# A nanobody interface with a DUF86 domain-containing protein

The target is a DUF86 domain-containing protein, or one domain of it: MSEITDRDYLDHIREAVRRTVSYTEQMTYEEFLEDIKTQDAVVRNIEIIGEAIKNLSEELRNRYSEIQWKSMAGMRDKLIHHYFGVNFSIVWKVAKEELPEIIKLIEKIAEIEKKTG

The site comprises a loop, Y64 to Q68, and neighbouring helices bearing hydrophobic and charged side chains.

The starting nanobody is: EVQLVESGGGVVQPGGSLRLSCAASGFTSNRSLMYWYRQAAGIERELIASISSKGAARYVDSVKGRFTISRDNSENTMYLQMNSLRAEDTGLYYCARDELPSNPSGRSPYSAYEYWGQGTLVTVSS

Predicted starting complex, target first:
Amino acid sequence: MSEITDRDYLDHIREAVRRTVSYTEQMTYEEFLEDIKTQDAVVRNIEIIGEAIKNLSEELRNRYSEIQWKSMAGMRDKLIHHYFGVNFSIVWKVAKEELPEIIKLIEKIAEIEKKTG
Amino acid sequence: EVQLVESGGGVVQPGGSLRLSCAASGFTSNRSLMYWYRQAAGIERELIASISSKGAARYVDSVKGRFTISRDNSENTMYLQMNSLRAEDTGLYYCARDELPSNPSGRSPYSAYEYWGQGTLVTVSS
């Protein structure tokens, strides 16, 4: 059996971001608030992203210590800090503003790790 | 205003050596990933080496053992020592930098600003 590698976790992050962008493309915030299926799908993908970041090796995180790995891993925790449940304004901000920046960094790291030793 | 300026390109015979420099000015953060890319005529620009702010260096297979990337954070300068040069190494060499703000106000904490130099030409010919 093969173990899940840093490259596999990076790929999980990339796919989850791709899905989130696709789900929210051509959608307004008001439409998002009325679309429970999309809300659930986006929240799930943000959780996948945070989990995958937490599973990246300490070696990889130390190699790119410029990146705020702890903050990225904790973005799912920002969604659920109210006793009312999920804060969808934060979910929307993460999906539309934070994930596009995160993916740029992740793709660069994936490229470096794939092409170099 | 921020700027990356490459220097050290030139014409050299096969087997020769060159040392490229990339001087960075105007940057306010010490947190950066820096890279050398090269572009041969008719080919897409390719990554050849990267270096973290703490000096972790990585290389593509085609240059490993022949090229050494380094950086001097106090002088905000990156270098590429190129040894055992081959005709295939001919191309325009670009310095690139992803600047990560230490504590960005009004932006995502994960933002990186990508900067490129103008390139310095390396020609390896007999």

Numbering is sequential along each chain, and residues belong to the binder unless marked as the target's. All structures and binding effects are computed, and none is measured experimentally.

## The CDR loops along the target loop and helices

In trial 1, when K54N, R107N and S108Y are introduced, the predicted complex is weaker. All three positions previously make little contact. N54 now hydrogen-bonds to target N62 and S65, and Y108 to target E97, while S53 loses a hydrogen bond to target E66. New polar contacts may not repay the cost of shedding water. The starting design remains the current lead.

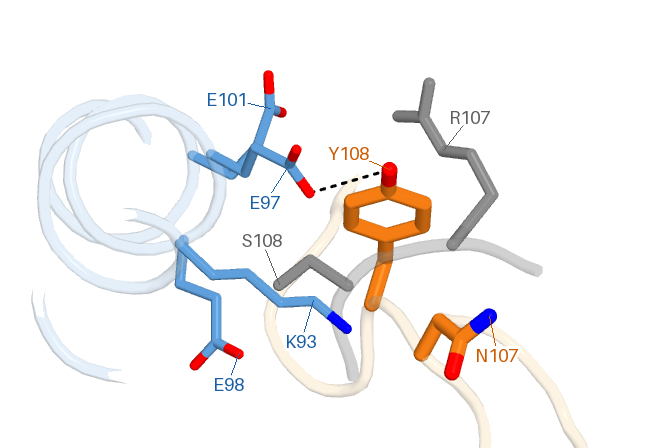
S108Y and R107N near target K93, E97, E98 and E101, with old side chains gray, new ones orange and target residues blue. The close-ups each come from a single predicted structure, whose polar contacts are dashed; a bond that most other predictions lack is treated as absent in the text.

Given Y35I in trial 2, the model expects diminished binding. In CDR1, Y35 rests against target K108 and I112. The variant cannot be placed reliably, so loss of that packing is only a possible cause.

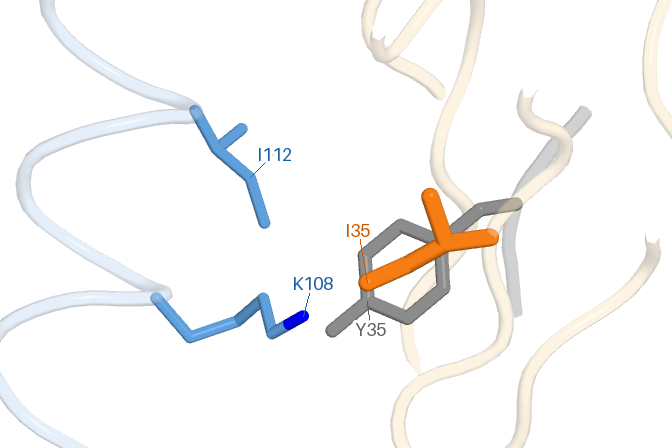
Y35I beside target K108 and I112.

With Y110L and S111N present in trial 3, the binder's hold is predicted to loosen greatly. In CDR3, Y110 lies against target S71, M72, E98 and I102 and hydrogen-bonds to the backbone of that serine, whereas S111 only grazes target E101. No dependable pose emerges. Losing the ring is the likelier cause, though neither mutation is isolated.

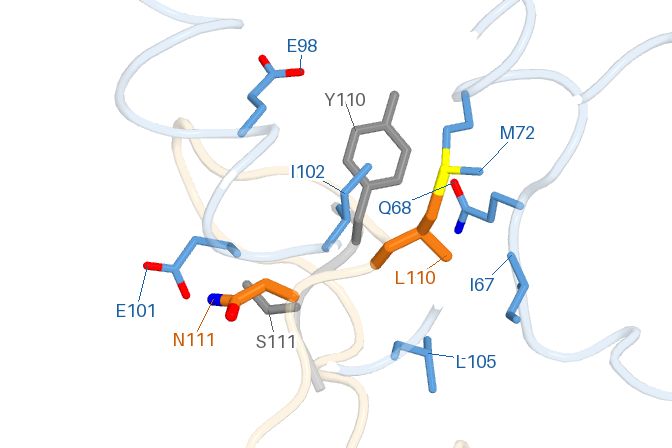
Y110L and S111N near target M72, E98, E101 and I102.

Trial 4, R31I with L33I, seems to hurt predicted binding severely. In CDR1, R31 hydrogen-bonds to the backbone of target E66, and L33 contacts target Y64 and E66. An isoleucine side chain cannot donate that bond and branches earlier than leucine, but the variant's placement is too uncertain to show which matters.

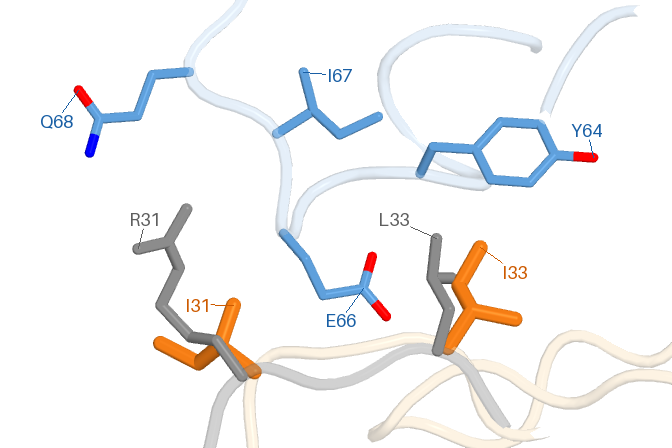
R31I and L33I, overlaid on the earlier design's pose, near target Y64 and E66.

The Y110I variant of trial 5 is predicted to bind less avidly than the current lead. Its pose is again unresolved, but this single change suggests that a compact aliphatic group cannot replace the broad ring over target M72 and I102.

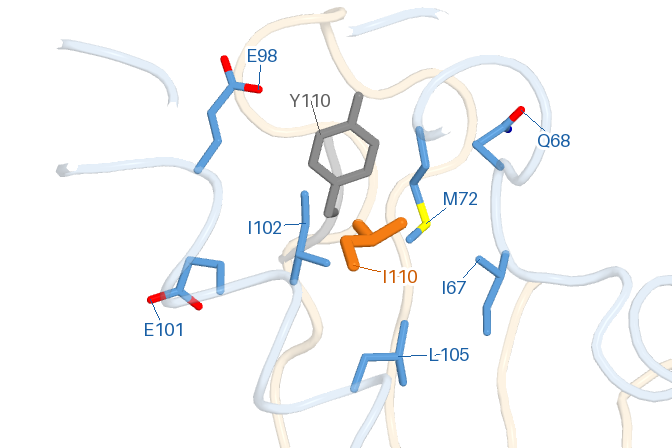
Y110I near target M72, I102 and L105.

## The helical surface and its charged borders

In trial 6, the computed outcome of R58Q, D98L and Y110F is improved engagement, and this variant becomes the current lead. In CDR2, Q58 gives up a salt bridge to target E113 but hydrogen-bonds to target Y64, E113 and T116, plausibly relieving repulsion from target R63. In CDR3, L98 replaces a salt bridge to target K108 with packing, while framework Y37 gains hydrogen bonds to target K108 and E111. F110 keeps the ring's packing without the hydroxyl's bond. The individual contributions are not separated.

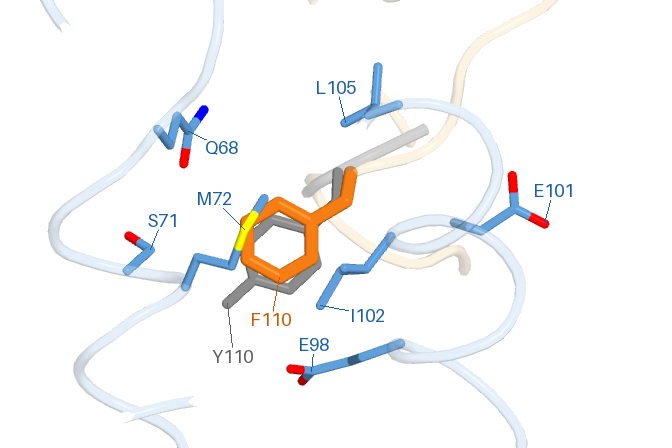
Y110F among target S71, M72, E98 and I102.

When F110M is introduced in trial 7, the modelled complex is weaker. Methionine still reaches target S71, M72 and I102 but not E98, and the binder's S108 loses contact with target E98 and E101. A flexible chain probably covers this patch less well than a flat ring, and F110 stays.

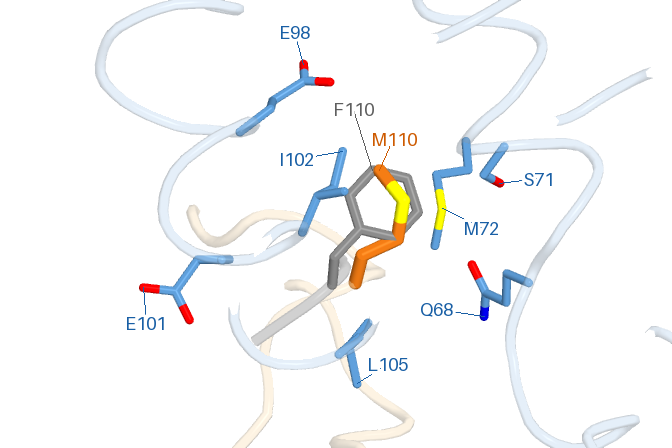
F110M among target S71, M72, E98 and I102.

Given Y35I again in trial 8, the model expects improved binding, and the mutation is carried forward. I35 only brushes target K108 and I112, where tyrosine packed. Some other helix contacts also lapse, while R31 gains target Q68 and L100 gains target E66 and I67. The smaller residue may let the binder settle toward the target loop. The contrast with trial 2 suggests that this benefit depends on the background set in trial 6.

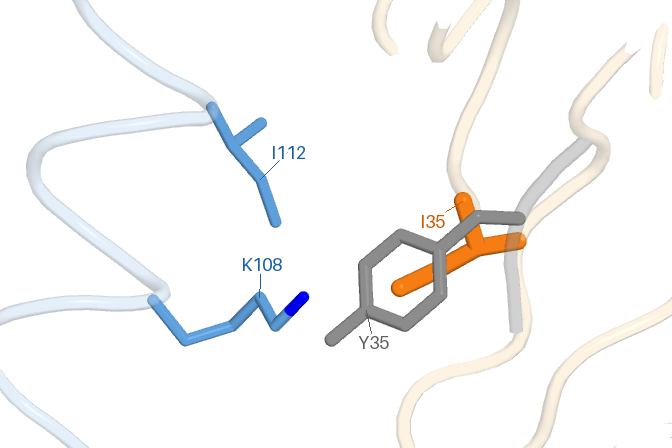
Y35I beside target K108 and I112.

With L33H and F110N present in trial 9, the predicted hold loosens sharply. H33 retains leucine's contacts and adds a hydrogen bond to target E66, but N110 has no lasting contact where phenylalanine covered target S71, M72 and I102. A small amide probably suits this largely hydrophobic patch poorly.

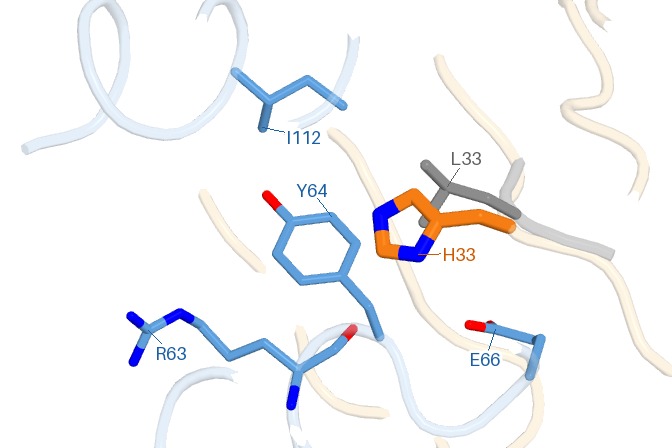
L33H beside target Y64 and E66.

## The target loop and its surroundings

Trial 10, S53R with P104S, seems to help predicted binding, and both join the current lead. In CDR2, R53 keeps the backbone hydrogen bond to target E66 and adds packing against it. Neighbouring S52 gains hydrogen bonds to target N62 and S65 and contact with target R63. A long, positive side chain plausibly suits the glutamate, although no salt bridge appears. Position 104 has no stable contact either way, but could act through CDR3 flexibility.

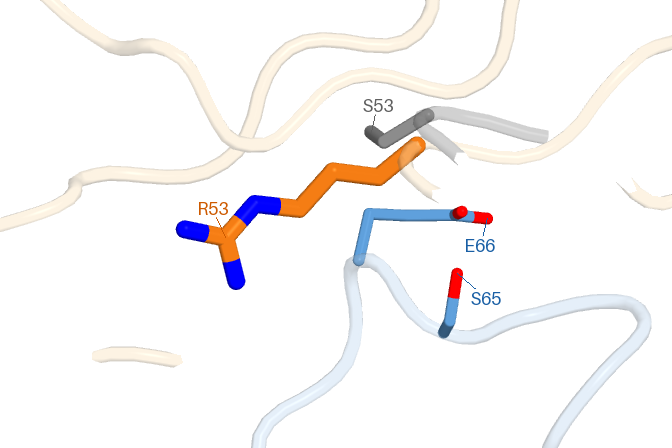
S53R beside target S65 and E66.

The R31I and P109R variant of trial 11 is expected to bind less avidly than the current lead. I31 still touches target E66 but loses the bond to its backbone and the contact with target Q68, and S52 disengages. Where proline hardly reached the target, R109 meets target Q68 and S71 and forms a salt bridge with target E98. Repulsion from nearby target K78 may offset that gain.

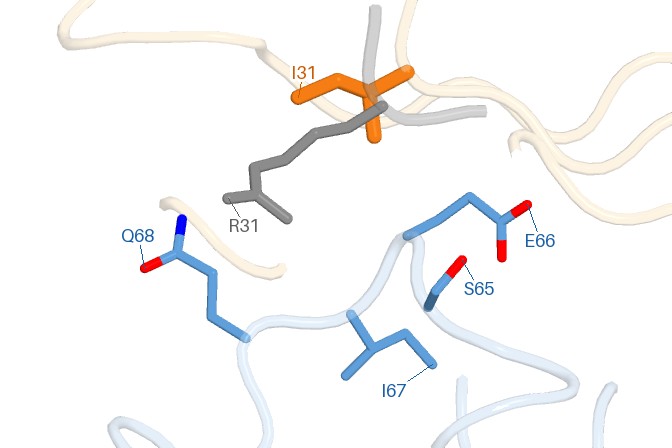
R31I beside target E66 and Q68.

In trial 12, the computed outcome of S32R and S52E is a large loss of engagement. Beforehand, S32 only skims target E66, while S52 fits against target N62, R63 and S65. Larger, charged residues may crowd this region, but there is no trustworthy pose to confirm it.

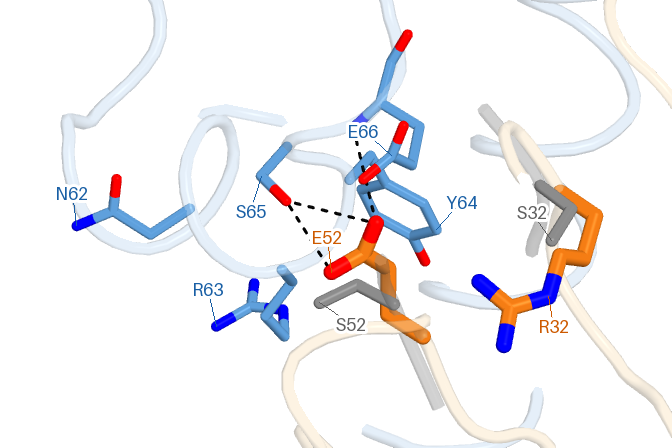
S52E and S32R near target N62 to E66.

When Q58Y and E114Q are introduced in trial 13, the predicted complex is much weaker. Y58 lies against target R63 and I112 but lacks glutamine's hydrogen bonds to target Y64 and T116. In CDR3, neutral Q114 forfeits the salt bridge to target K108. Either loss could contribute.

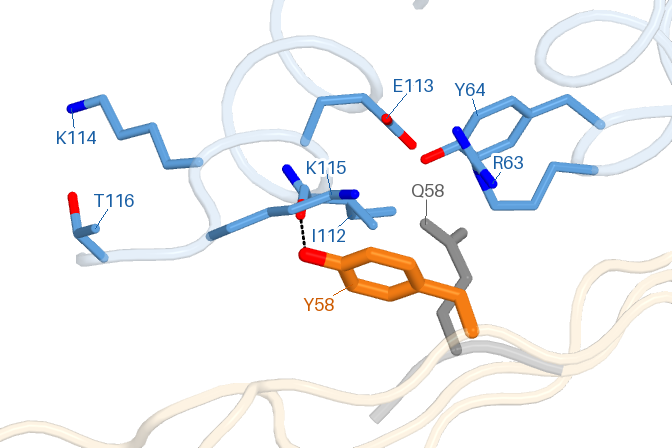
Q58Y among target R63, Y64, I112 and T116.

Given R31Y, Y59Q and E114D in trial 14, the model expects greatly diminished binding. Y31 loses arginine's bond to the backbone of target E66, and S52 again disengages. D114 keeps its charge but is apparently too short to bridge to target K108. Position 59 remains marginal beside target T116.

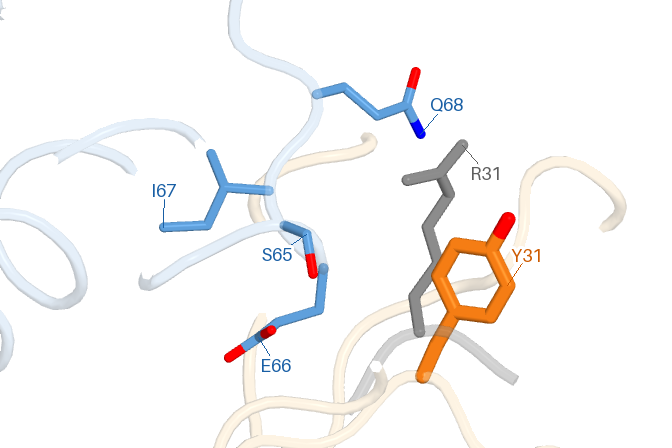
R31Y beside target E66 and Q68.

With the reversions I35Y and Q58R present in trial 15, the hold is predicted to loosen greatly. Y35 regains packing against target K108, and R58 its salt bridge to target E113. However, arginine again puts positive charge near target R63 and lacks the bond to target Y64, while L33 and S52 lose contacts around the target loop. These costs appear to outweigh the restored contacts.

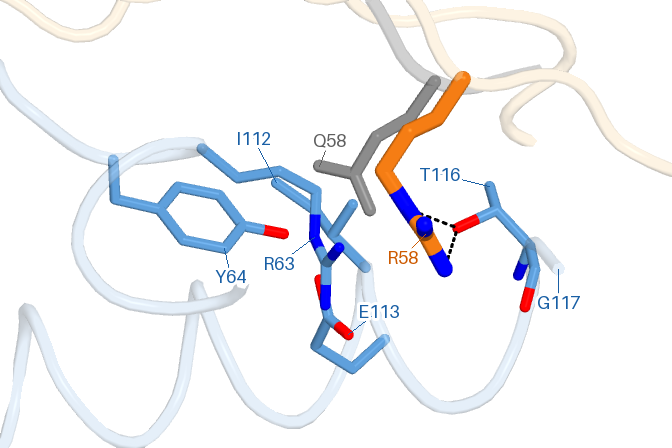
Q58R among target R63, Y64, E113 and T116.

## The whole interface

The best design is that of trial 10, predicted to bind far better than the start. It carries Y35I, S53R, R58Q, D98L, P104S and Y110F: EVQLVESGGGVVQPGGSLRLSCAASGFTSNRSLMIWYRQAAGIERELIASISRKGAAQYVDSVKGRFTISRDNSENTMYLQMNSLRAEDTGLYYCARLELPSNSSGRSPFSAYEYWGQGTLVTVSS

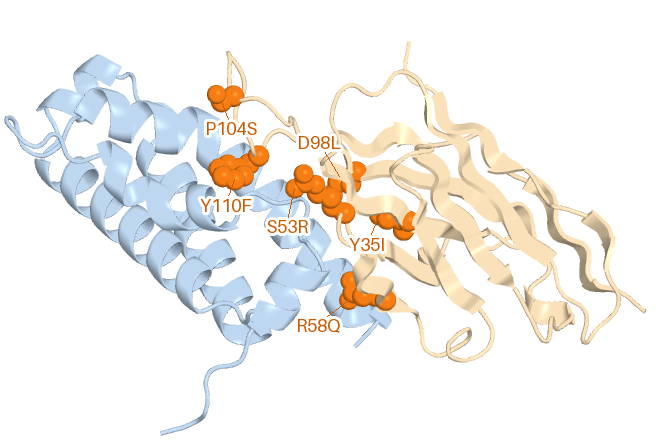
The final complex, with the target pale blue, the binder pale orange and side chains that differ from the start as orange spheres.

The predictions favor an aromatic ring at binder position 110, over target M72 and I102, and disfavor aliphatic or small polar replacements. They prefer isoleucine to tyrosine at 35, but only in the later background.

The remaining preferences are inferred from combined mutations. Along the target loop, the predictions favor R31 as a hydrogen-bond donor, L33 for packing, a small polar S52 and a long R53. On the helices, they favor a neutral, hydrogen-bonding Q58 and an E114 long enough to reach target K108. They argue against bulk at 52, positive charge beside target R63, and trading these established contacts for an extra hydrogen bond or salt bridge.